# Fitting an antibody to the PpiC domain of SurA

How could one antibody satisfy a surface where greasy side chains, exposed backbone and charges of both signs lay side by side? That was the problem posed by this site on the PpiC domain of the chaperone SurA from Cupriavidus metallidurans. Covering nonpolar surface generally pays, but a polar group stripped of its water needs a new partner.

The target sequence was: PTEFNVAQILVRVPEDASDAQKAQLKTKAEGLLKQVQGGADFAELAKANSEAPEASQGGSLGFREIGRLPAVFANAVVDLQPGAVVPEVLESANGFHVVKLVS

The starting antibody Fv was: VH: QVQLQQSGAELVRPGTSVKVSCKASGYTFTNYYIEWIKQRPGQGLEWIGVINPGSGNANYNEKFRVKATLTADKSSSTAYMQLSSLTSDDSAVYFCAREDTTYWGQGTLVTVSA VL: DIVMTQAAPSVPVTPGESVSISCRSSKSINPNFFGNDLFWFLQRPGQSPQVLIYRASTLRSGVPDRFSGSGSGTAFTLRISRVEAEDVGVYYCMQDEALVLTFGSGTRLEIK

Every structure and binding outcome here was computed, and none was checked by experiment. Numbering ran sequentially along each chain, without an antibody numbering scheme. Each trial was made from, and compared with, the best design so far, called the reference.

## The acidic loop and the edge of CDR-H3

Trial 1 made light-chain p.Ser61Ile, at a serine that rested against target Glu15 and hydrogen-bonded to it through the backbone. Predicted affinity stayed about the same, and the starting design remained the reference. Isoleucine still touched Glu15, but the backbone bond disappeared, as did the bond from light-chain Tyr54. Gains elsewhere, including a salt bridge from heavy-chain Glu35 to target Arg68, may have offset those losses.

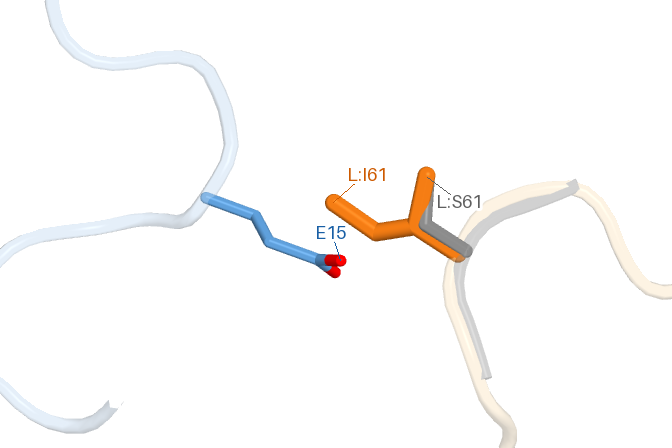
Light-chain p.Ser61Ile beside target Glu15, with the old binder laid onto the new pose, the old side chain gray, the new one orange and the target blue. Only one of the repeated predictions is pictured each time, with dashes for its possible hydrogen bonds; only those that persist from model to model count as bonds in the text.

Trial 2, heavy-chain p.Glu99Met, replaced a glutamate that hydrogen-bonded to the backbone of target Ala71. This design was predicted to bind far more weakly. Its pose was too uncertain to interpret, so any explanation was tentative, but methionine had no carboxylate to offer that backbone.

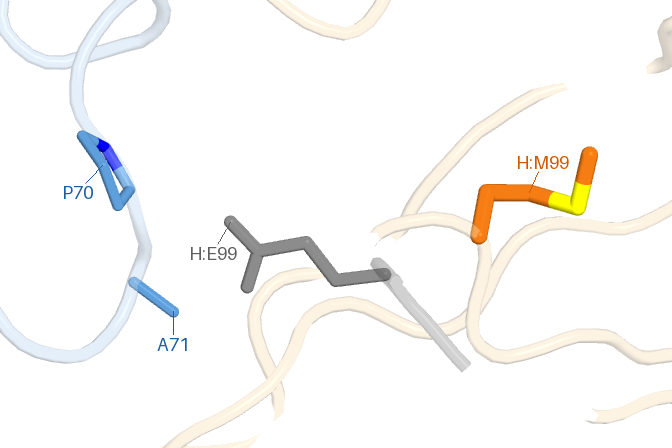
Heavy-chain p.Glu99Met with target Pro70 and Ala71.

Next door, trial 3 made heavy-chain p.Arg98Leu, where the arginine only grazed target Ala93. Predicted affinity decreased. Leucine found no lasting contact, and light-chain Phe34 lost its backbone bond to target Asn94. With so little direct contact to lose, the arginine may have mattered mainly for the shape of CDR-H3.

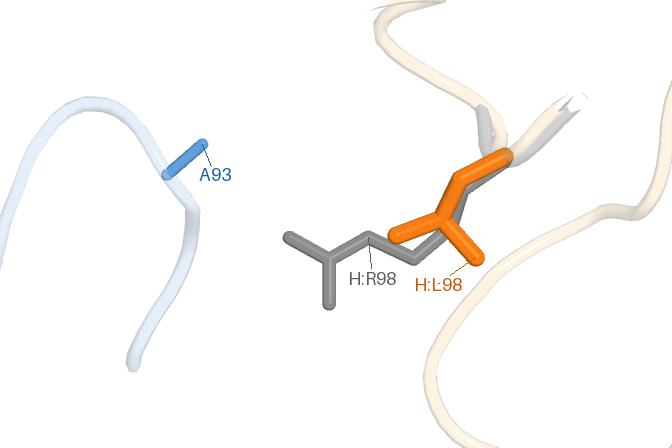
Heavy-chain p.Arg98Leu with target Ala93.

Trial 4 introduced heavy-chain p.Thr102Arg, at a threonine with no consistent target contact. The design was predicted to bind better and became the reference. Arginine lay against target Glu15 and formed a salt bridge with it, although light-chain Phe34 again lost its bond to target Asn94. A long, positive side chain apparently reached an acid that threonine could not.

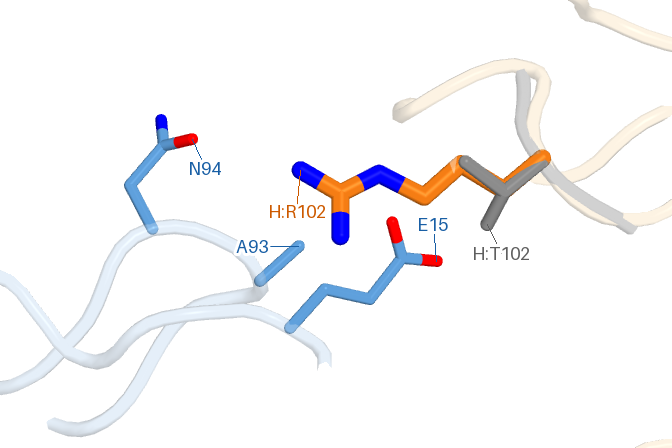
Heavy-chain p.Thr102Arg with target Glu15, Ala93 and Asn94.

## CDR-L2 and CDR-H2

Trial 5 repeated light-chain p.Ser61Ile on this new background, where the serine still touched target Glu15 and bonded to it through the backbone. Predicted affinity increased, and the edit was carried forward. Isoleucine now preserved the bond while touching both Glu15 and Asp16 of the target, and light-chain Phe33 met target Leu69. Perhaps heavy-chain Arg102 steadied the acidic loop enough to accommodate the larger side chain, which would explain why the same edit had been neutral before.

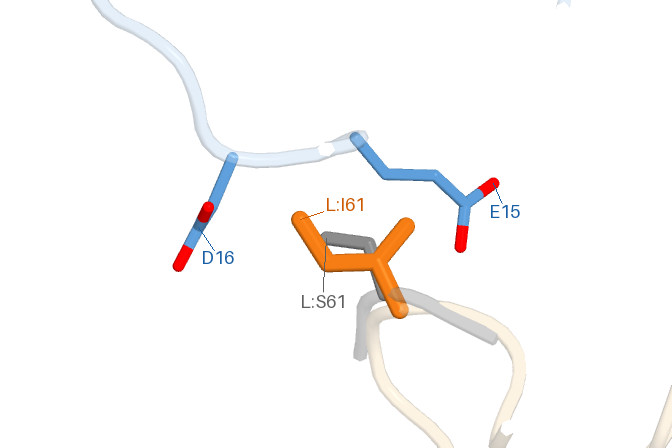
Light-chain p.Ser61Ile with target Glu15 and Asp16.

Trial 6, light-chain p.Arg55Ser, removed an arginine that pressed against target Arg12, positive charge beside positive charge. The variant was predicted to bind worse. Serine made no stable contact, light-chain Tyr54 let go of target Glu15, and light-chain Pro31 left target Pro53. The arginine's packing and support of its neighbours seemingly outweighed any repulsion.

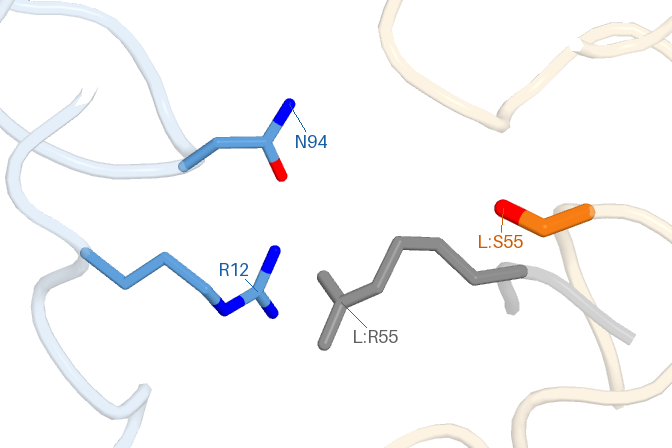
Light-chain p.Arg55Ser with target Arg12 and Asn94.

In trial 7, heavy-chain p.Gly54Tyr put a ring where glycine had just brushed target Asn75. Predicted binding was essentially unchanged, so the reference stood. Tyrosine leaned on Asn75, and heavy-chain Asn31 reached target Val72, but the added contacts brought no clear benefit.

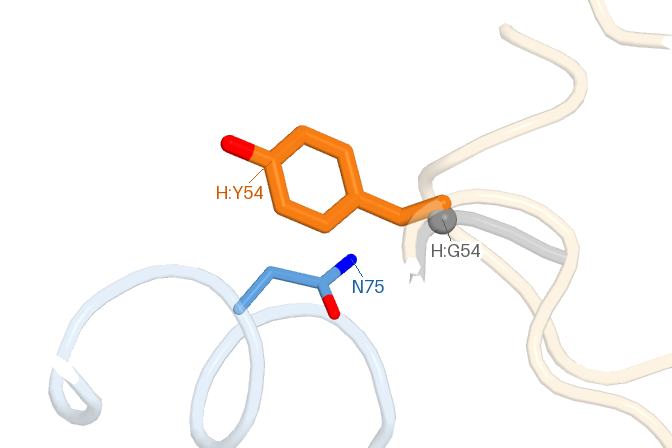
Heavy-chain p.Gly54Tyr with target Asn75.

Trial 8 made light-chain p.Leu59Ile, at a leucine in marginal contact with target Glu15. Predicted affinity hardly moved, and the edit was dropped. Isoleucine was equally peripheral, so moving the side-chain branch probably changed little for the target.

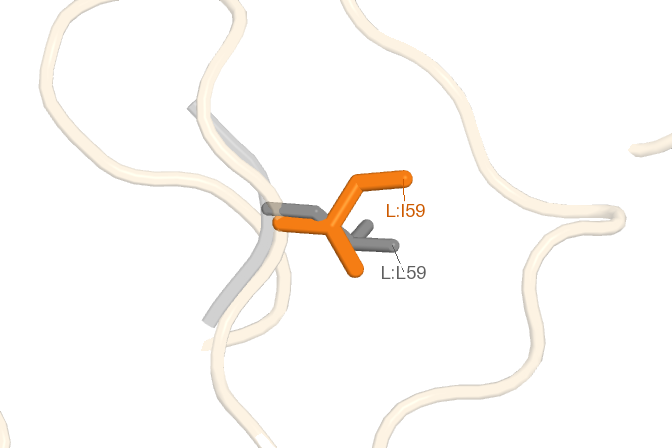
Light-chain p.Leu59Ile, with no target residue near enough to be drawn.

## CDR-H3 and the CDR-L1 patch

Trial 9, heavy-chain p.Glu99Asp, shortened the side chain that bonded to the backbone of target Ala71 while keeping its charge. The design was predicted to bind more weakly. Aspartate held no steady contact, and heavy-chain Arg102 lost a hydrogen bond to target Asn94. Charge alone seemed insufficient without the reach of the extra methylene.

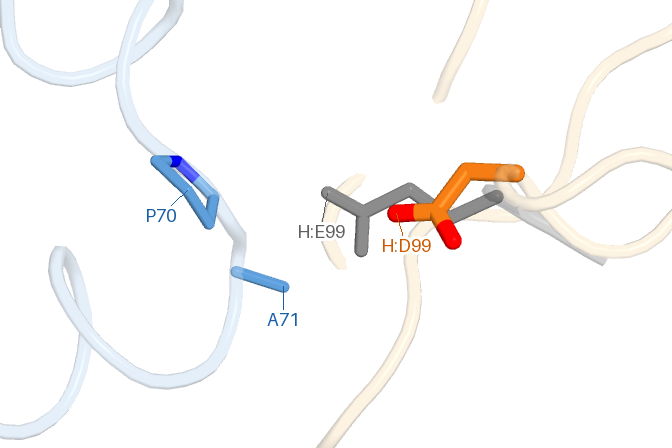
Heavy-chain p.Glu99Asp with target Pro70 and Ala71.

Trial 10 made heavy-chain p.Arg102Trp, replacing the arginine that paired with target Glu15 and bonded to target Asn94. Predicted affinity decreased sharply. Tryptophan found no stable partner. Although some contacts formed elsewhere, hydrogen bonds from heavy-chain Tyr32 to target Ala93 and from light-chain Phe33 to target Gln8 were lost. Bulk apparently could not substitute for a flexible, charged hydrogen-bond donor.

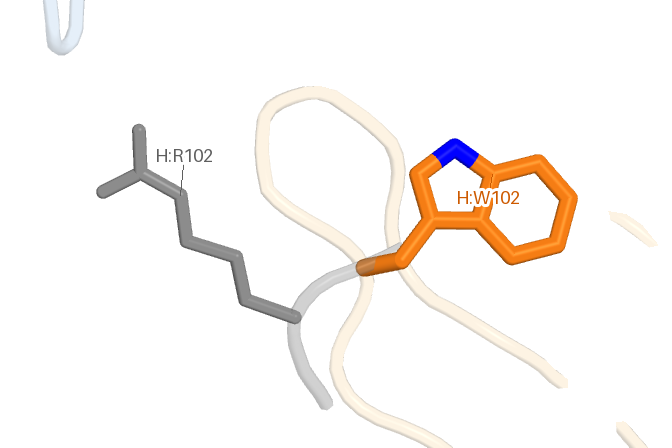
Heavy-chain p.Arg102Trp, with the old binder laid onto the new pose and no target residue near enough to be drawn.

Trial 11, light-chain p.Phe34Ile, exchanged a ring nestled among target Pro70, Ser92, Asn94 and His97. The variant was predicted to bind about as well as the reference, which stayed in place. Isoleucine kept Pro70 and otherwise met target Leu61, Arg64 and Phe73, while light-chain Phe33 lost its hold on target Gln8 and Leu61. One hydrophobic arrangement seemed to have been traded for a comparable one.

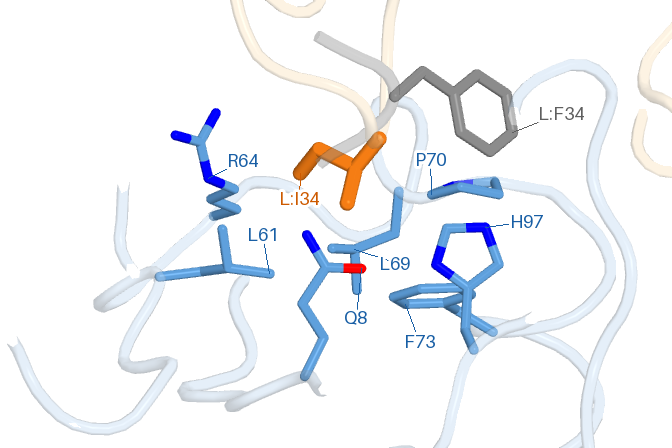
Light-chain p.Phe34Ile among target residues including Leu61, Arg64, Pro70, Phe73 and His97.

Trial 12 made heavy-chain p.Arg98Trp, at the arginine that skimmed target Ala93. This design was predicted to bind worse. Tryptophan settled against Ala93, but heavy-chain Tyr32 and Glu99 both lost their bonds to the target backbone. As with leucine, a hydrophobic replacement cost hydrogen bonds elsewhere, again suggesting a structural role for the arginine.

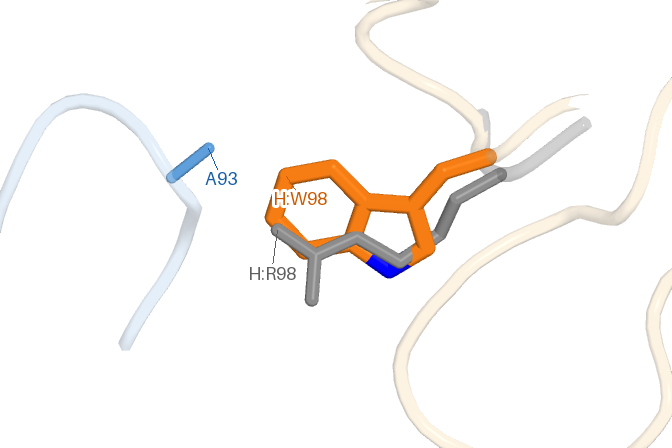
Heavy-chain p.Arg98Trp with target Ala93.

With heavy-chain p.Glu99Leu, trial 13 placed a branched hydrocarbon where glutamate bonded to the backbone of target Ala71. A large decrease in predicted affinity followed. Leucine did not engage the target, and hydrogen bonds from heavy-chain Arg102 and light-chain Phe33 were lost too. Together, the three replacements suggested that both length and carboxylate mattered, with loss of the carboxylate costing more.

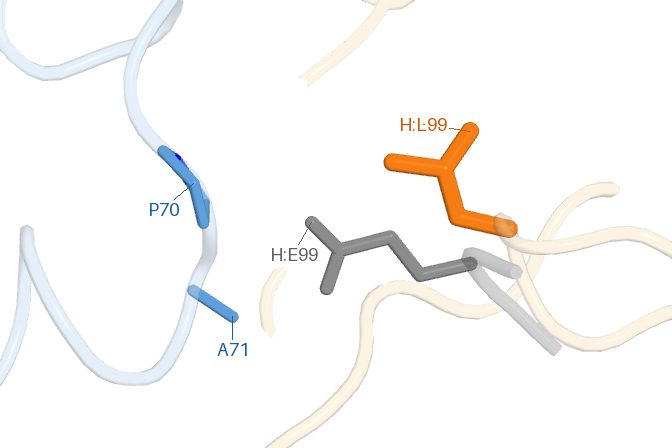
Heavy-chain p.Glu99Leu with target Pro70 and Ala71.

## Around target Ala93, Arg64 and Pro70

Trial 14 combined heavy-chain p.Gly54Tyr + heavy-chain p.Asp100Tyr + light-chain p.Asn32Glu. The glycine had grazed target Asn75, the aspartate had rested on target Ala93, and the asparagine had scarcely reached target Glu54. The design was predicted to bind more tightly, and all three edits entered the reference. The tyrosines lay against Asn75 and Ala93 respectively, and the new glutamate formed a salt bridge with target Arg64. At target Glu15, light-chain Arg60 gained packing as heavy-chain Arg102 lost it. The new charge pair and a ring against alanine were both plausible contributors, but no edit could be credited individually. Heavy-chain p.Gly54Tyr alone had been neutral.

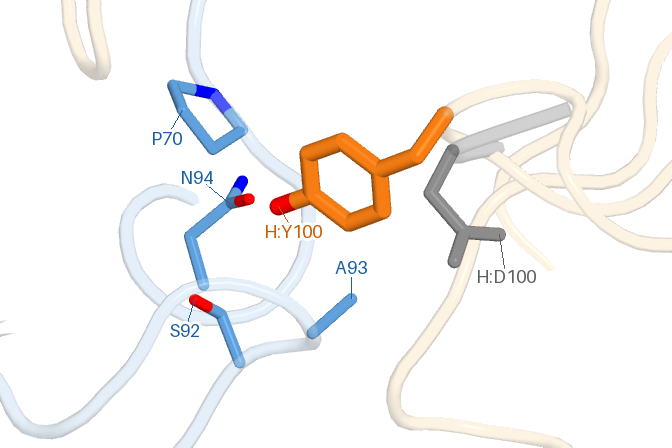
Heavy-chain p.Asp100Tyr with target Pro70, Ser92, Ala93 and Asn94.

Trial 15 made heavy-chain p.Tyr100Gly + light-chain p.Phe34Pro + light-chain p.Ile61Ser. The tyrosine had covered target Ala93. The phenylalanine had touched target Pro70, Asn94 and His97, with a backbone bond to target Arg12, and the isoleucine had spanned target Glu15 and Asp16. Predicted affinity decreased, and the reference was retained. Glycine lost contact, proline kept only Pro70, and serine held only Glu15. The smaller side chains probably gave up useful packing, though the cost could not be divided among the edits.

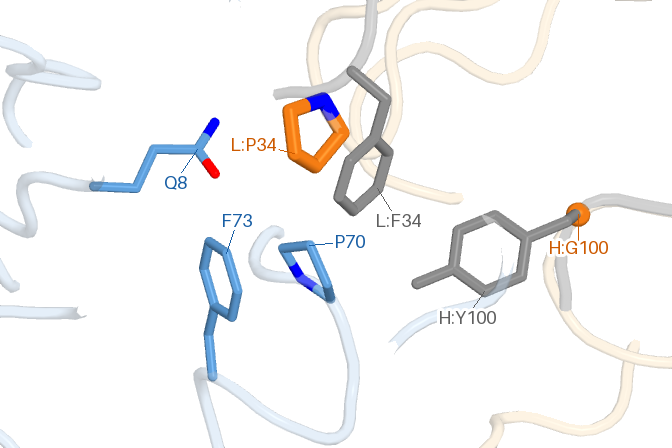
Light-chain p.Phe34Pro + heavy-chain p.Tyr100Gly with target Gln8, Pro70 and Phe73, the old binder laid onto the new pose.

## The whole interface

The best design came from trial 14 and was predicted to bind far better than the start, with a confidently modelled interface. It carried heavy-chain p.Gly54Tyr + p.Asp100Tyr + p.Thr102Arg and light-chain p.Asn32Glu + p.Ser61Ile.

Its sequence was: VH: QVQLQQSGAELVRPGTSVKVSCKASGYTFTNYYIEWIKQRPGQGLEWIGVINPYSGNANYNEKFRVKATLTADKSSSTAYMQLSSLTSDDSAVYFCAREYTRYWGQGTLVTVSA VL: DIVMTQAAPSVPVTPGESVSISCRSSKSINPEFFGNDLFWFLQRPGQSPQVLIYRASTLRIGVPDRFSGSGSGTAFTLRISRVEAEDVGVYYCMQDEALVLTFGSGTRLEIK

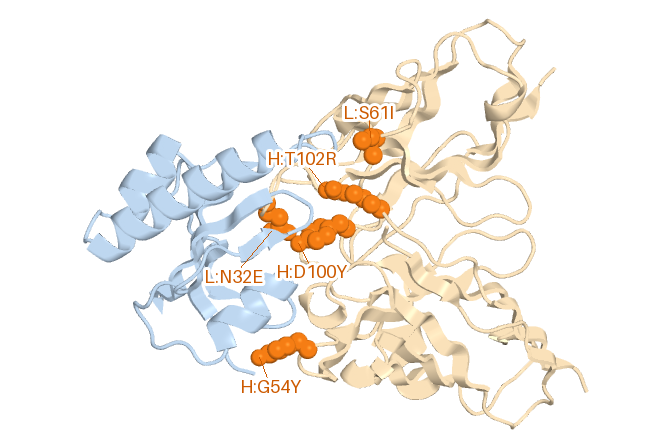
The whole final complex, with the target pale blue, the binder pale orange and side chains that differ from the start as orange spheres.

So what did this target want? The predictions favored a polar core in heavy-chain CDR-H3: Glu99 reaching the backbone of target Ala71, Arg98 as a likely support, and Arg102 as a long, charged donor. That last arginine first paired with target Glu15, and in the final model it bonded to target Ala93 and Asn94.

On the light chain, they favored hydrophobic cover around target Pro70, supplied by Phe33 and by either phenylalanine or isoleucine at position 34. They also favored keeping light-chain Arg55 despite its like-charged neighbour, and placing light-chain Ile61 against the acidic loop once heavy-chain Arg102 was present. Light-chain Glu32 facing target Arg64 was favored as part of a set with heavy-chain Tyr54 and Tyr100.

The predictions argued against shortening heavy-chain Glu99, against hydrophobic replacements at heavy-chain positions 98, 99 and 102, and against trimming several packing side chains at once.